Biochemist: The target is the serine-protein kinase RsbW from Cyanophyceae: MSQTIFLQVTTSLSDLVPVLNWFEQLPHTSVPNADWLRCKTALAEVFTNSVRHAHRDMPSETPISLEANLTDSSIEIKVFDFGAGFDLSEKLSKLDEVDVMALGGRGLDLISQMVDVFTYDKTSDGRNCMKIVRYYVPIS

The starting binder is an antibody Fv: VH: QVQLVQSGAEVKKPGASVKVSCKASGYTFTSFPLHWVRQAPGQGLEWMGYINPSIGYTKYNEKFRGKATMTSDTSASTAYMELSSLRSDDTAVYYCARPTGPNFALGYWGQGTTVTVSS VL: DIVMTQSPSTLSASVGDRVTITCKASQDIYMMLAWYQQKPGKAPKLLISDASSLESGVPSRFSGSGSGTEFTLTISSLQPDDFATYFCQQYFSIYPTFGQGTKLEIK

How does it sit on the target?

Structural biologist: All structures and binding outcomes here are computed predictions, with nothing measured experimentally. H: and L: mark the antibody's heavy and light chains, each numbered sequentially, and target residues have no prefix.

The heavy chain follows a target strand, with H:S31, H:N52 and H:Y50 hydrogen-bonding to the backbone at T4, F6 and Q8. H:I55 and H:Y57 lie against the helix around P18. The light chain covers E61, T62, F82, D125 and R127.

Biochemist: Does the H:F32→L variant bind more or less tightly than the start?

Structural biologist: About equally, by prediction. This CDR-H1 residue rests against F6 as either phenylalanine or leucine, suggesting that the contact needs no aromatic ring. H:S31 loses its hydrogen bond to T4, and the starting design stays.

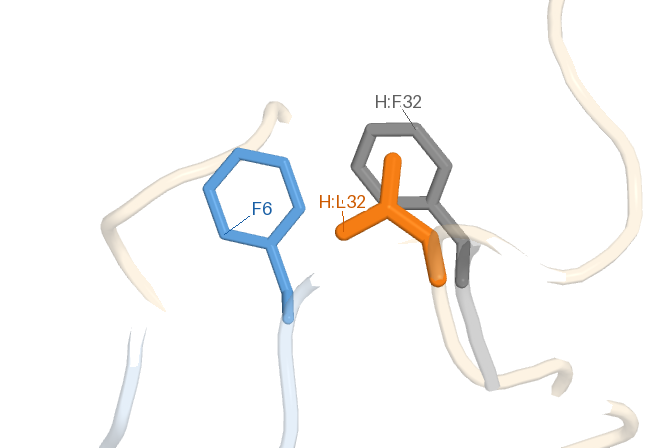
H:F32→L beside target F6, with the old side chain gray, the new one orange and the target blue. Dashes in these pictures mark polar contacts in a single prediction; the text follows the consensus of the predictions, so the two can differ.

Biochemist: Would H:Y50→T with L:F92→L disrupt binding?

Structural biologist: Yes, predicted binding is weaker. H:Y50 in CDR-H2 hydrogen-bonds to the Q8 backbone, and L:F92 in CDR-L3 lies against T62 and F82. The smaller replacements may fall short of those partners, but the variant has no reliable placement to show it.

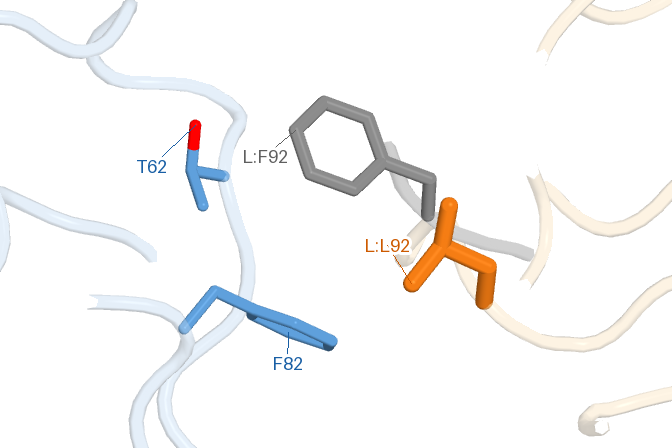
L:F92→L with target T62 and F82.

Biochemist: How would binding shift with H:Y57→I and H:P102→W?

Structural biologist: It is expected to weaken greatly. H:Y57 in CDR-H2 touches V9, D15 and P18 and hydrogen-bonds to D15, while H:P102 in CDR-H3 meets F6. The new arrangement is uncertain, but isoleucine cannot make that bond, and tryptophan may crowd the strand.

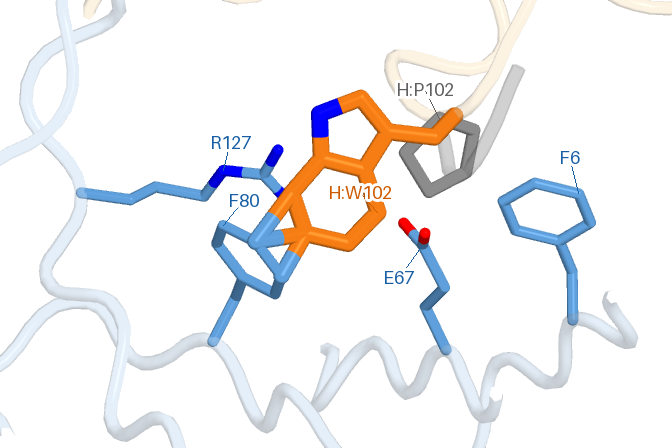
H:P102→W with target F6, E67, F80 and R127.

Biochemist: Is the variant with L:M32→Y and L:I94→Y worse at binding than the start?

Structural biologist: Yes, far worse in the prediction. L:M32 in CDR-L1 contacts F82 and R127. L:I94 in CDR-L3 nestles among Q8, V9, T10 and E61, pairing its backbone with that of E61. Rigid tyrosine rings may be too bulky here, though their contacts cannot be assigned.

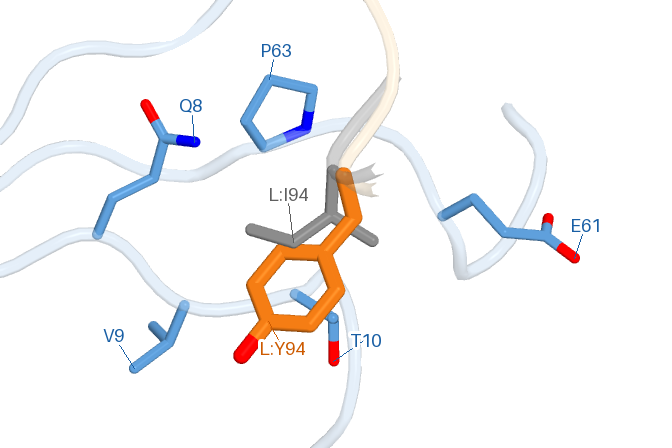
L:I94→Y with target Q8, V9, T10, E61 and P63.

Biochemist: Do H:P33→A and H:F104→M loosen the binder's hold?

Structural biologist: No, the modelled hold becomes much firmer. Neither proline nor alanine at H:33 in CDR-H1 keeps contact with the target, and H:104 in CDR-H3 lies against Q8 before and after. Alanine might relax the loop, or flexible methionine might fit Q8 better, but the effects cannot be separated. Both mutations carry forward.

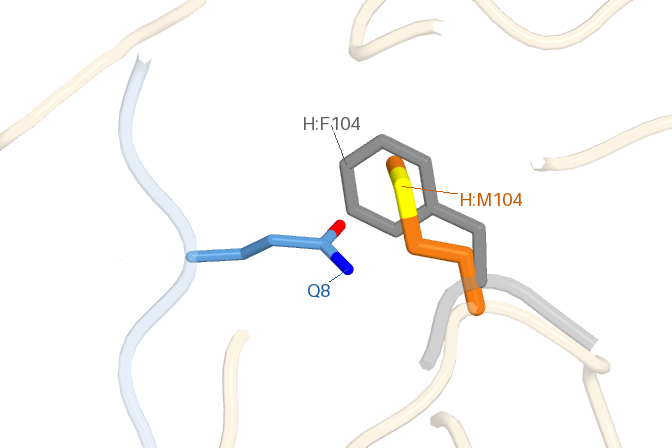
H:F104→M beside target Q8.

Biochemist: Tell me whether L:M32→F with L:S93→Y affects binding.

Structural biologist: It seems to: computed binding weakens sharply. L:M32 now lies against F82, D125 and R127, while L:S93 in CDR-L3 only grazes E61 and P63. The variant cannot be placed reliably, perhaps because one or both rings lack room.

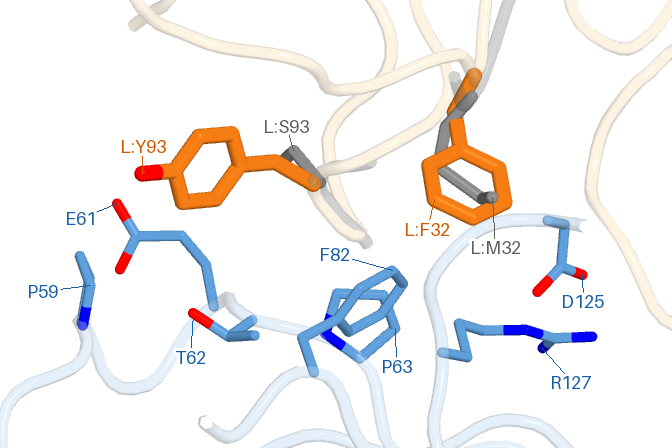
L:M32→F and L:S93→Y with target E61, P63, F82, D125 and R127.

Biochemist: Does H:I55→K with H:P102→R bind more or less tightly than the best design so far?

Structural biologist: Much less tightly, as predicted. H:I55 in CDR-H2 covers P18, N21, W22 and Q25 on the helix, and H:P102 touches F6 and E67. No dependable pose emerges. Burying long, charged side chains against W22 or F6 is probably costly, even with acidic E67 nearby.

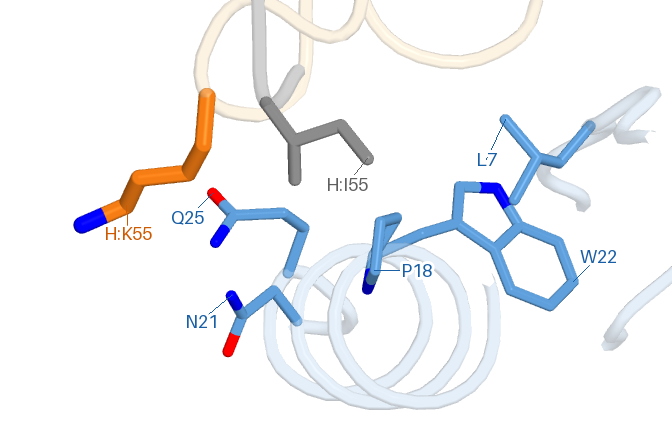
H:I55→K with target P18, N21, W22 and Q25.

Biochemist: Would H:N52→D with H:Y57→F disrupt binding?

Structural biologist: Yes, it is predicted to suffer badly. H:N52 in CDR-H2 touches L7 and hydrogen-bonds to the F6 backbone. Aspartate swaps its hydrogen-bond donor for a negative charge, while phenylalanine lacks the hydroxyl that H:Y57 offers D15. Shapes change little, which points to polar chemistry, although the new contacts are uncertain.

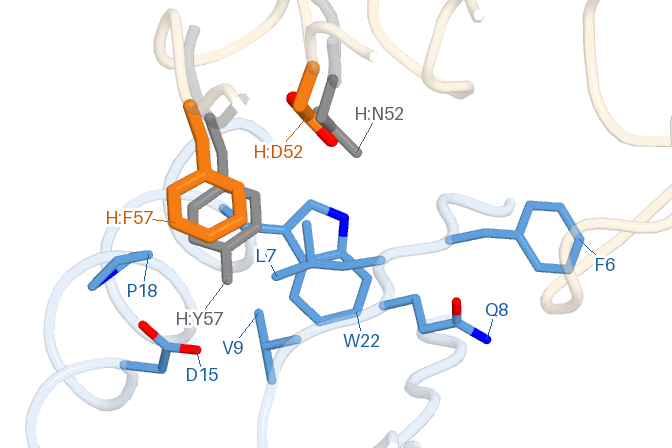
H:N52→D and H:Y57→F with target F6, L7, V9, D15 and P18.

Biochemist: How would binding shift with H:N52→Y and L:F92→L?

Structural biologist: It would likely weaken, going by the prediction. H:Y52 keeps L7 but loses the bond to F6, and L:L92 keeps F82 but loses T62. H:S31 also leaves I5, and L:D50 leaves the similarly charged D125. A new hydrogen bond from H:S54 to Q25 apparently does not compensate.

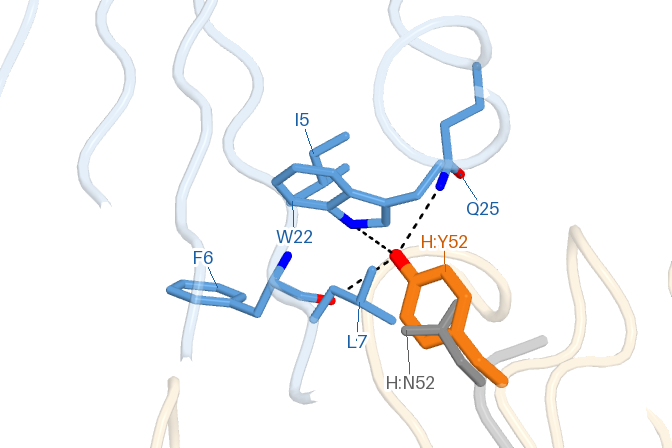
H:N52→Y with target I5, F6, L7, W22 and Q25.

Biochemist: Is H:G101→F with H:P102→V worse than the best design so far?

Structural biologist: Yes, its computed binding is far worse. H:G101 only brushes F6, while H:P102 meets F6 and E67. Glycine and proline have unusual backbone preferences, so replacing both may reshape CDR-H3, but there is no trustworthy pose to confirm that.

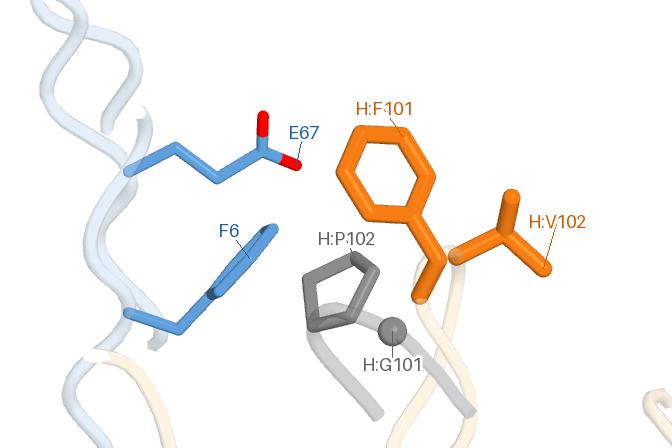
H:G101→F and H:P102→V laid onto the earlier design's pose, with target F6 and E67.

Biochemist: Do H:N52→T and L:Y95→P reduce the hold?

Structural biologist: Yes, the predicted hold is greatly reduced. H:T52 keeps L7 without the bond to F6. In CDR-L3, proline gives up the tyrosine's contact with E61, and neighbouring L:I94 comes away from Q8, V9 and T10, suggesting a distorted loop. Added contacts of H:Y50 with Q8 and H:P102 with F80 do not rescue it.

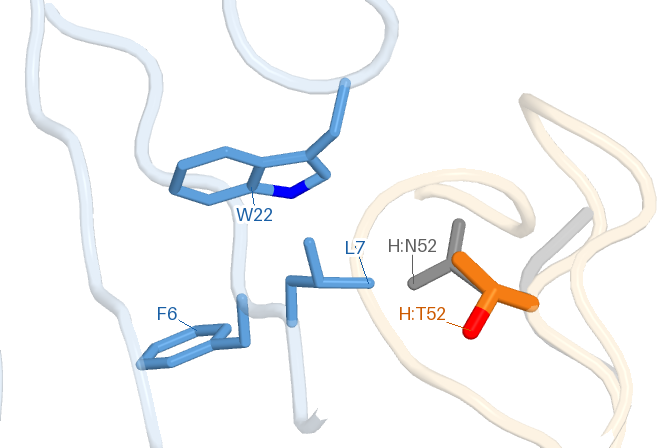
H:N52→T with target F6, L7 and W22.

Biochemist: Tell me whether H:L34→M affects binding.

Structural biologist: It seems to: predicted binding improves. Neither side chain at this CDR-H1 position steadily touches the target, so contacts do not explain the gain. Methionine may adjust the packing beneath the loop. The mutation carries forward.

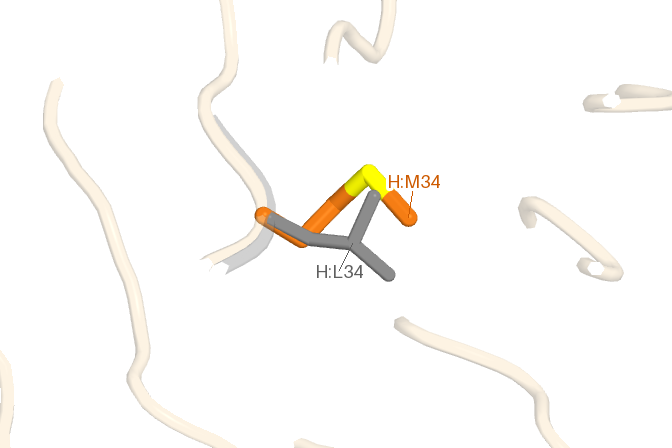
H:L34→M, with no target residue close enough to draw.

Biochemist: Does L:E55→Q bind more or less tightly than the best design so far?

Structural biologist: About equally, as modelled. This CDR-L2 position makes no lasting target contact with or without its charge, which may be why it matters little. The glutamate stays.

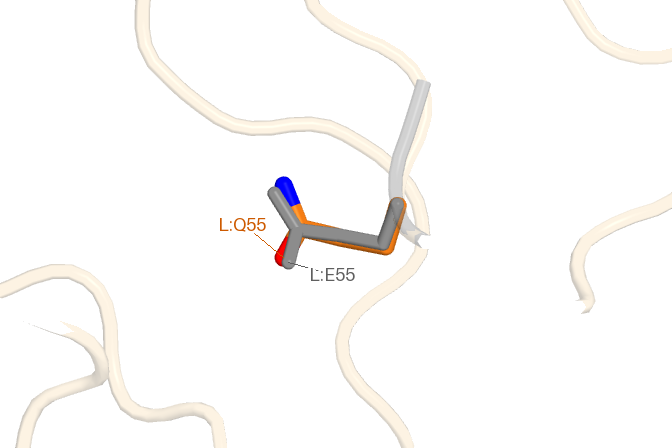
L:E55→Q, with no target residue close enough to draw.

Biochemist: Would H:N52→T with L:M32→G disrupt binding?

Structural biologist: No, predicted binding looks undisturbed. Threonine again keeps L7 and loses the F6 bond, while glycine gives up F82, D125 and R127. H:I55 leaves Q25, but H:S54 hydrogen-bonds to it and H:P102 reaches F80, possibly offsetting the losses. This also casts suspicion on L:Y95→P in the earlier threonine pairing. Neither mutation is kept.

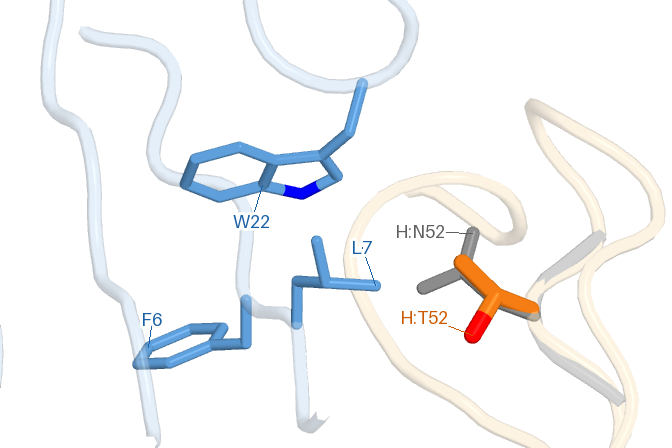
H:N52→T beside target F6, L7 and W22.

Biochemist: How would binding shift with H:Y57→V?

Structural biologist: It is expected to weaken greatly, and here one mutation is responsible. The variant's pose is unresolved, but valine cannot hydrogen-bond to D15 and is probably too short to span V9, D15 and P18 as tyrosine does. That fits the pairs carrying isoleucine or phenylalanine here, which also lack the hydroxyl.

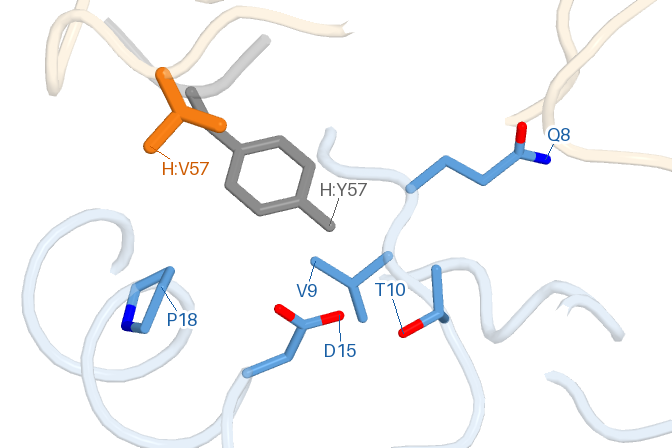
H:Y57→V with target V9, D15 and P18.

Biochemist: Is H:P99→D with L:P96→L worse at binding than the best design so far?

Structural biologist: No, it is predicted to be far better. These CDR-H3 and CDR-L3 positions have no persistent target contact before or after. Nearby, however, H:G101 and H:P102 gain backbone hydrogen bonds to Q8 and R127 respectively, and H:M104 reaches P63. Removing one or both prolines may let CDR-H3 settle against the target. Both mutations carry forward.

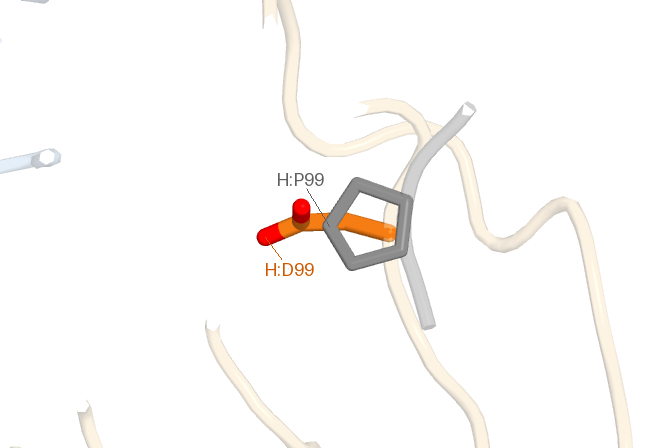
H:P99→D, with no target residue close enough to draw.

Biochemist: Which design is best overall?

Structural biologist: The one combining H:P33→A, H:L34→M, H:P99→D, H:F104→M and L:P96→L, predicted to bind far better than the start: VH: QVQLVQSGAEVKKPGASVKVSCKASGYTFTSFAMHWVRQAPGQGLEWMGYINPSIGYTKYNEKFRGKATMTSDTSASTAYMELSSLRSDDTAVYYCARDTGPNMALGYWGQGTTVTVSS VL: DIVMTQSPSTLSASVGDRVTITCKASQDIYMMLAWYQQKPGKAPKLLISDASSLESGVPSRFSGSGSGTEFTLTISSLQPDDFATYFCQQYFSIYLTFGQGTKLEIK

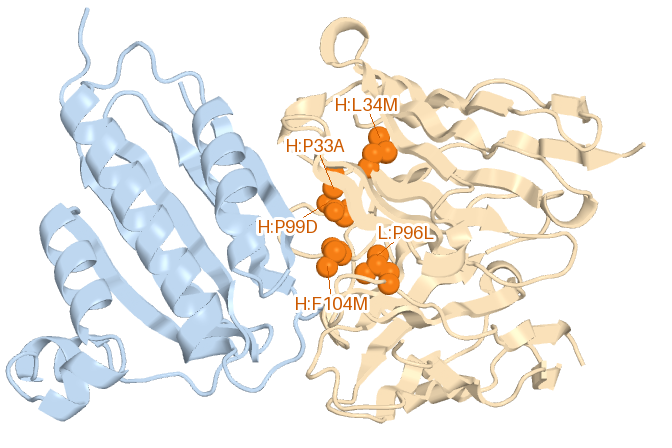
The whole final complex, with the target pale blue, the binder pale orange and side chains that differ from the start as orange spheres.

Biochemist: What does this target want from a binder?

Structural biologist: The predictions favor hydrogen bonds along the strand from T4 to Q8, supplied by H:S31, H:Y50, H:N52 and the H:G101 backbone, with nonpolar side chains at H:32, H:102 and H:104 against F6 and Q8. On the helix they favor hydrophobic H:I55 and, most clearly, tyrosine at H:57, offering a ring for packing and a hydroxyl for D15. In the light chain they favor aromatic L:F92 and L:Y95 and branched L:I94, around E61, T62 and F82.

They also favor changes behind the interface: methionine at H:34, and the pairs that replace prolines at H:33, H:99 and L:96. H:P102 is best left alone, since every pair replacing it fares far worse. Avoid shortening H:Y57 and, on the less certain evidence of paired mutations, avoid charges at H:52 or H:55, proline at L:95, and new aromatic rings at H:52, H:101, L:32, L:93 or L:94.